# Interface changes in a minibinder against an invasion associated locus B family protein

## The starting design

The starting design was an 83-residue helical minibinder directed at an invasion associated locus B family protein from Rhodobacterales, or possibly one domain of it.

Target sequence: MRLTALAATLAIAAGLPAAAQPKIETPQMVVYEGQWVQTKVAGQKGALMFLTVPRGQKGEYFSISCERAGGGLVRTIKLGYPKPIQGDNVPITLNVDGQVTQATASFTGKARDDAYTKADIHTYALKFPSAADEQAVFRAMQRGNTLKVPGQTLPVDLRGFTAAFQGQTAYCD

Starting binder sequence: SLEEAVKNIDNMSPEEREALIQELAKILRERYPDLPEQIEKVVEAMRKSLETLKSIGIGVLHALKNGDYDAAFVVMRVAVMLA

Binder helix 4 lay along target residues Ile24 to Gln28, while helix 5 covered a largely nonpolar patch including target Met29 and Val37. Helix 3 met target Tyr116, and binder Asp34, Glu37 and Arg77 formed salt bridges with target Arg55, Lys118 and Asp113, respectively.

All structures and outcomes here were computed, not measured. Each variant was built on and compared with the best design so far, called the parent.

## Helices 3 and 5

The first change, M81K, replaced a helix 5 methionine that grazed target Thr39. Its predicted effect was unfavorable for binding, and it was dropped. Lys81 found no stable partner, so its charge may have gone uncompensated at the interface.

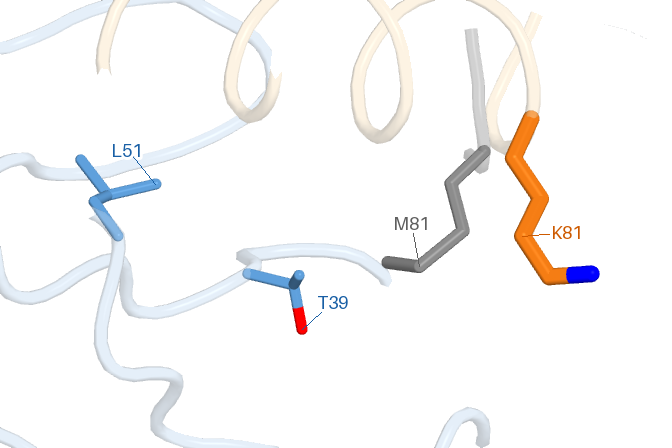
M81K near target Thr39 and Leu51, with the old side chain gray, the new one orange and target residues blue. These views use one predicted model apiece and draw its polar contacts as dashes; the text counts only contacts that most of the models share.

In helix 3, Q38F replaced a glutamine that touched target Tyr116 and hydrogen-bonded to its backbone. The change strengthened the modelled interaction, and this variant became the parent. Phe38 gave up the hydrogen bond but stayed against Tyr116, and binder Arg77 gained a hydrogen bond to the backbone of target Pro54. Aromatic packing probably outweighed the lost polar contact.

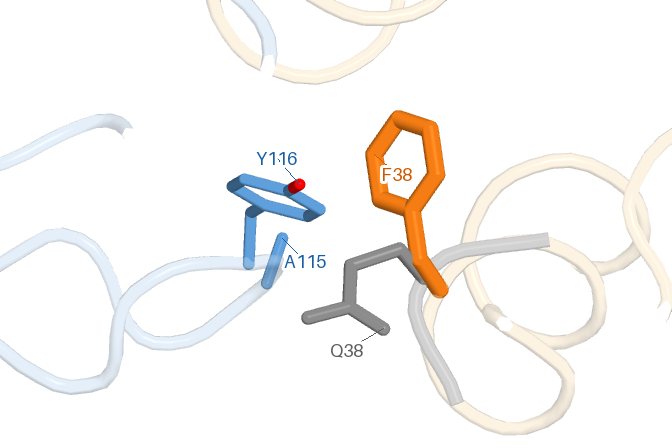
Q38F beside target Ala115 and Tyr116.

## Helix 4 and its neighboring helices

I58V and G59W were made together in helix 4, where Ile58 rested on target Thr26 and Gly59 skimmed target Ile24 and Thr26. With both made, the design was predicted to bind far worse, and the parent stayed. Val58 kept its contact and Trp59 reached target Ile24 and Val31, but binder Ser55 and Val74 lost packing. The bulky indole may have crowded the interface, although neither change was tested alone.

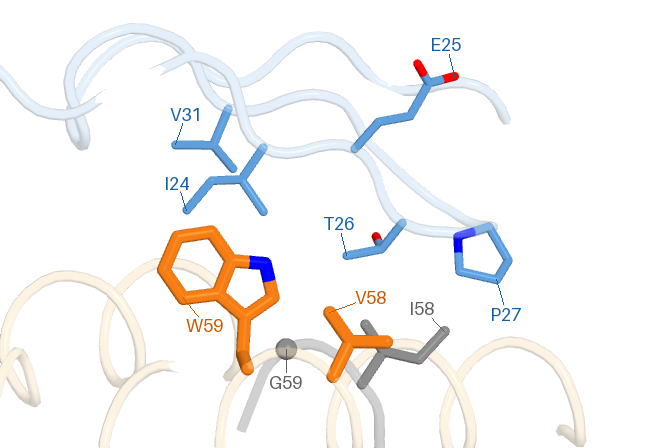
I58V and G59W with target Ile24, Thr26 and Val31.

The next variant paired D70N with L82W in helix 5. Asp70 had lightly touched target Gln35 and Arg55, while Leu82 lay against target Gln28, Thr39, Val41 and Gln44. The computed effect was about neutral, and the pair was not kept. Asn70 had no lasting contact, whereas Trp82 met target Val37, Thr39 and Met49 and hydrogen-bonded to Gln44. Losses at binder Val74 and Arg77 may have offset these gains.

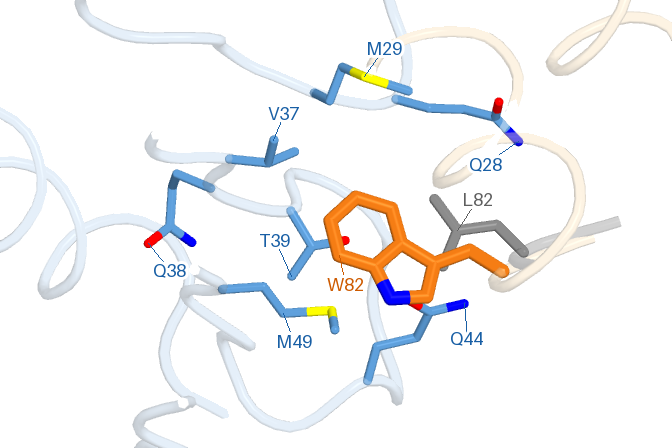
L82W among target Val37, Thr39, Gln44 and Met49.

F38V and K54Y altered the binder residues lying against target Tyr116 and Pro27, respectively. Together they greatly weakened the predicted interaction and were discarded. Both new residues kept those partners, but binder Phe73 came away from target Pro54 and Tyr116. A small valine may have supported this region poorly, though Tyr54 could also have contributed.

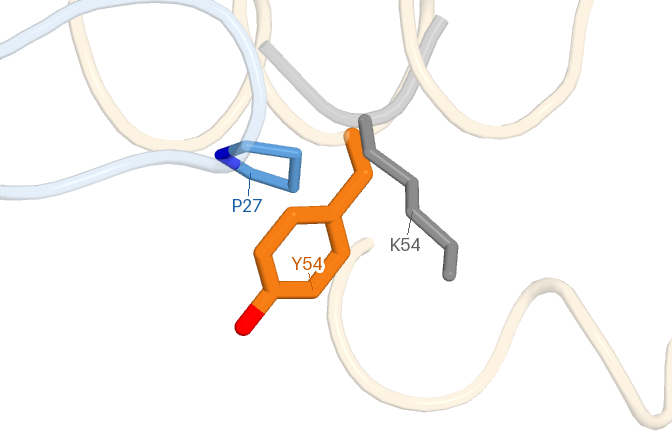
K54Y beside target Pro27.

E51D shortened a helix 4 side chain that touched target Gln28. With this change the design was expected to bind better, and it became the parent. Asp51 contacted both Pro27 and Gln28 of the target. Because the charge was unchanged, a closer fit to this loop was the likely reason.

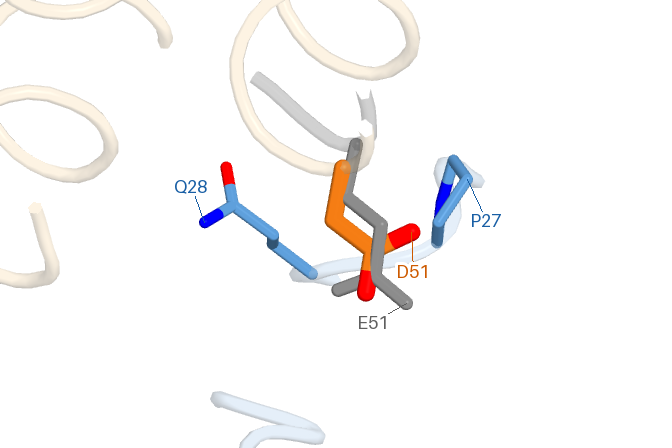
E51D with target Pro27 and Gln28.

H62Y was combined with A79V. Binder His62 had rested on target Ile24, and Ala79 had brushed target Gln28 and Met29. The predicted effect was favorable, and both changes were carried forward. Tyr62 spanned target Lys23 and Ile24, Val79 remained marginal, and helix 5 gained contacts with target Val31 and Val53. Wider coverage by the tyrosine ring was a plausible cause, but its share was not isolated.

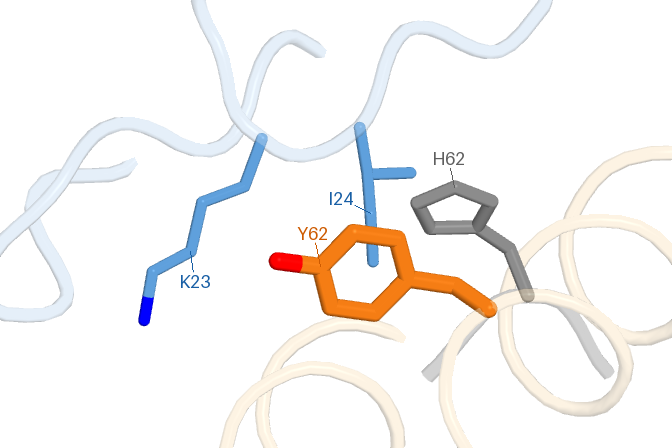
H62Y against target Lys23 and Ile24.

## Contacts around target Tyr116 and Ile24

F38M and Y62D replaced two binder rings, one on target Ala115 and Tyr116, the other on target Lys23 and Ile24. The pair weakened the modelled interaction and was set aside. Met38 retained only Tyr116, and Asp62 scarcely reached Ile24. Reduced packing at either site could have explained the result.

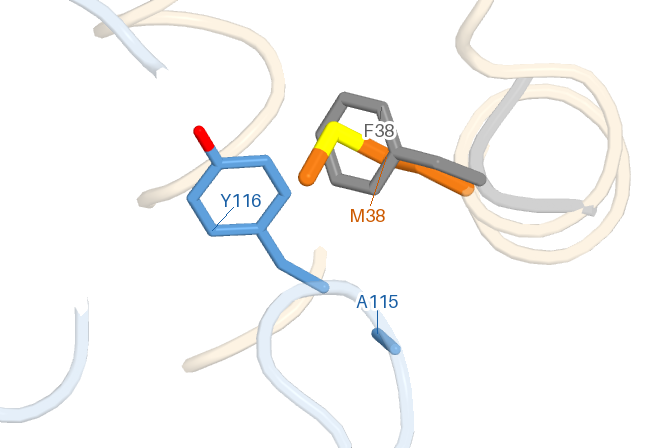
F38M beside target Ala115 and Tyr116.

F38E alone exchanged the ring on target Ala115 and Tyr116 for an acid. With it, the design was predicted to bind worse, so Phe38 stayed. Glu38 touched only Tyr116 and formed no salt bridge with nearby target Lys118, suggesting that this site preferred a broad nonpolar face.

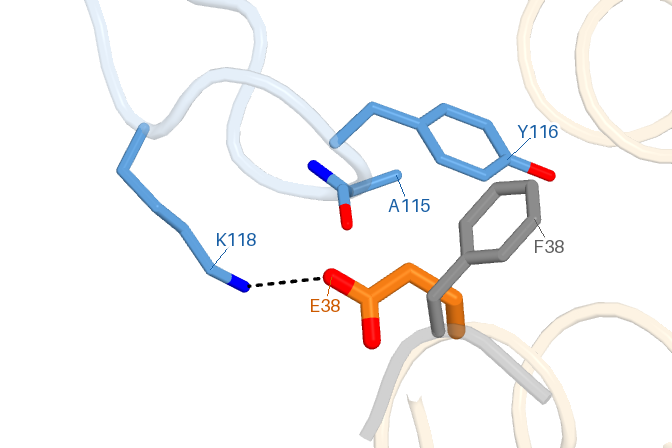
F38E with target Ala115, Tyr116 and Lys118.

R77Q replaced a helix 5 arginine that lay against target Leu51 and Tyr116 and hydrogen-bonded to the backbone of target Thr52. The computed effect was unfavorable, and the parent was retained. Gln77 made only glancing contact with these residues, probably because it lacked arginine's reach.

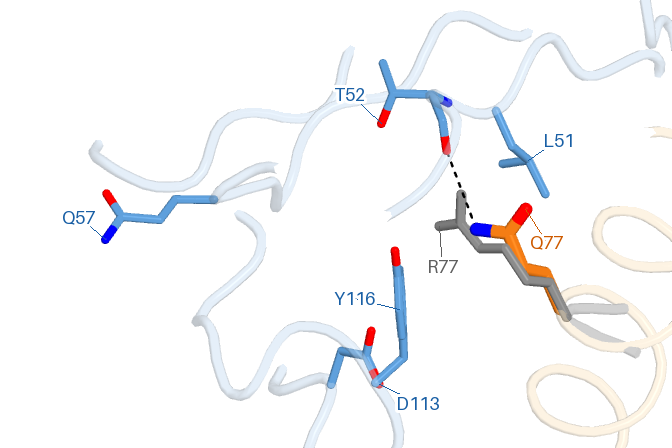
R77Q among target Leu51, Thr52, Asp113 and Tyr116.

## The scaffold and the target-facing helices

A25G changed a helix 2 residue with no regular target contact. It left the predicted interaction essentially alone and was not adopted. Gly25 also lacked a target partner, consistent with a position outside the interface.

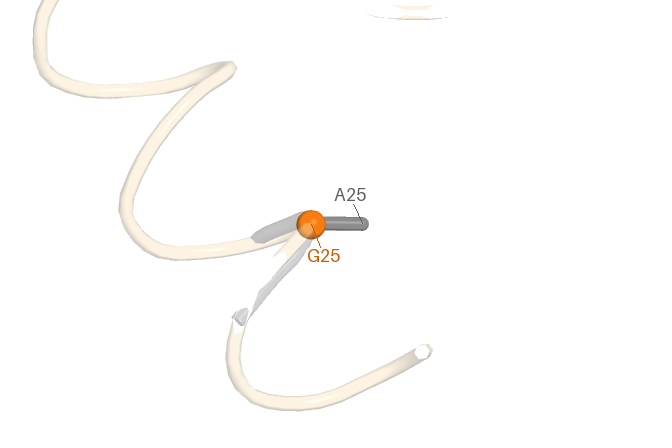
A25G, with no target residue close enough to be drawn.

F38H and G59R changed the phenylalanine on target Ala115 and Tyr116 and the glycine that skimmed target Ile24. With both made, the design was expected to bind far worse, and it was rejected. The variant could not be placed reliably on the target, so its contacts offered no explanation. As with Trp59, a large side chain may have lacked room, but the loss of Phe38 confounded that reading.

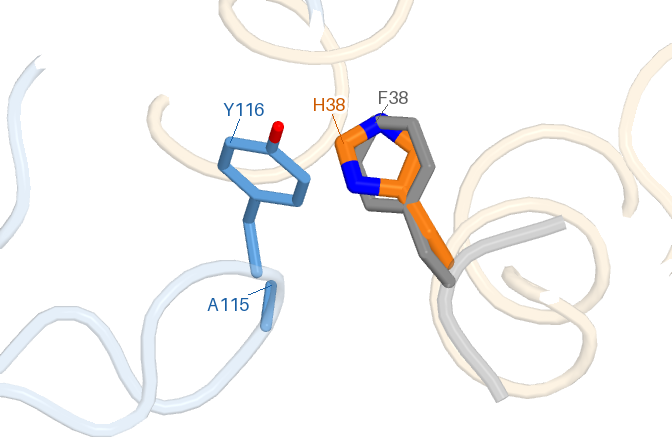
F38H near target Ala115 and Tyr116, with the variant laid onto the parent's pose.

I9V trimmed a helix 1 residue that had no consistent contact with the target. Its predicted effect was unfavorable, and Ile9 was kept. Val9 likewise made no stable contact, while helix 5 gained some contacts and lost others. These shifts did not clearly explain the result.

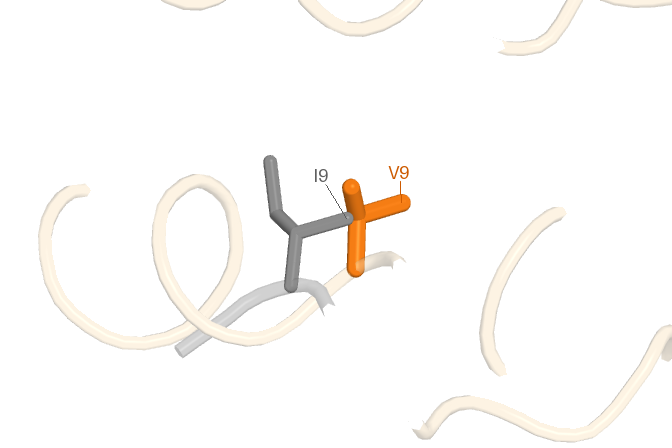
I9V, with no target residue near enough to show.

## The nonpolar patch and the polar rim

V74L and V78M enlarged two helix 5 valines. Val74 had contacted target Val31, Gln35, Val37 and Leu51, and Val78 had contacted target Met29 and Val37. The pair left the modelled interaction about the same, and the valines stayed. Met78 added target Met49, but Leu74 lost Val31 and Leu51, so the extra bulk seemed merely to redistribute packing.

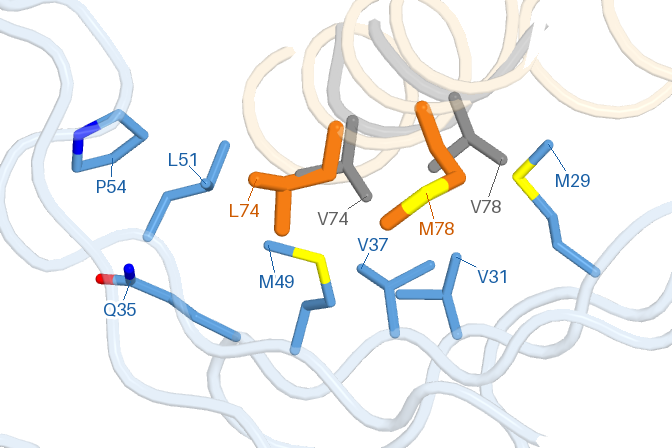
V74L and V78M over target Met29, Val31, Gln35, Val37, Met49 and Leu51.

D51S and Y62H altered the aspartate on target Pro27 and Gln28 and the tyrosine on target Lys23 and Ile24. With these changes the design was predicted to bind worse, and neither was kept. Ser51 lost Pro27 and His62 lost Lys23. Both contacts had appeared with earlier improvements, so either loss may have mattered.

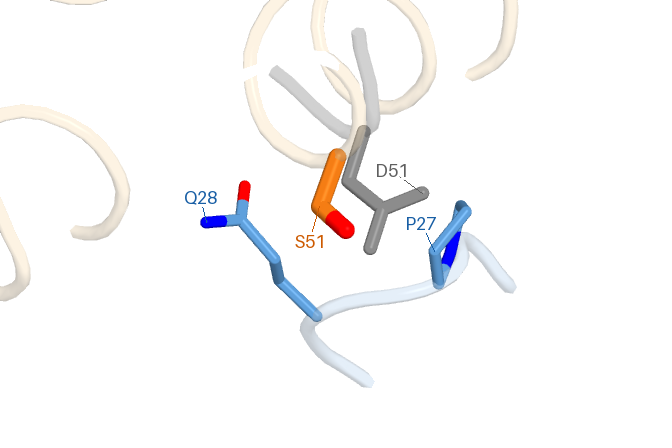
D51S beside target Pro27 and Gln28.

E37I and D68Y replaced binder acids that formed salt bridges with target Lys118 and Lys23, respectively. The computed effect was roughly neutral, and the parent stood. Ile37 hardly reached Lys118, while Tyr68 settled against target Gln21 and Pro22. This new packing may have compensated for the lost charge pairs.

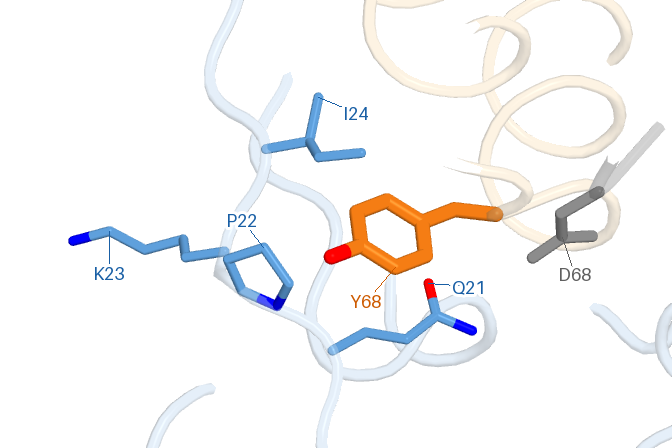
D68Y with target Gln21, Pro22 and Lys23.

## What the target favors

The best design carried Q38F, E51D, H62Y and A79V. It was predicted to bind far better than the starting design, and its interface was modelled with confidence.

Final binder sequence: SLEEAVKNIDNMSPEEREALIQELAKILRERYPDLPEFIEKVVEAMRKSLDTLKSIGIGVLYALKNGDYDAAFVVMRVVVMLA

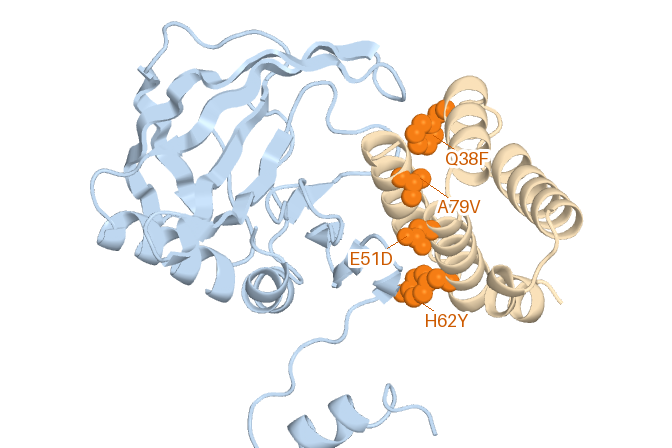
The final complex, with the target pale blue, the binder pale orange and side chains that differ from the start as orange spheres.

Around target Tyr116, the predictions favored phenylalanine at binder position 38 and a long, hydrogen-bonding arginine at 77, both supported by single changes. Along target Lys23 to Gln28, they favored a short aspartate at binder position 51 and, on evidence from paired changes only, tyrosine at 62, with binder Thr52 and Ser55 supplying hydrogen bonds. Valines at binder positions 74 and 78 sufficed for the nonpolar patch around target Met29 and Val37.

The predictions argued against an acid at binder position 38, lysine at 81 and trimming Ile9, even though it lay outside the interface. They also suggested keeping Gly59, since both variants with a large residue there fared far worse, although each carried a second change. Variants that enlarged nonpolar residues on helix 5 or traded rim salt bridges for packing brought no predicted gain.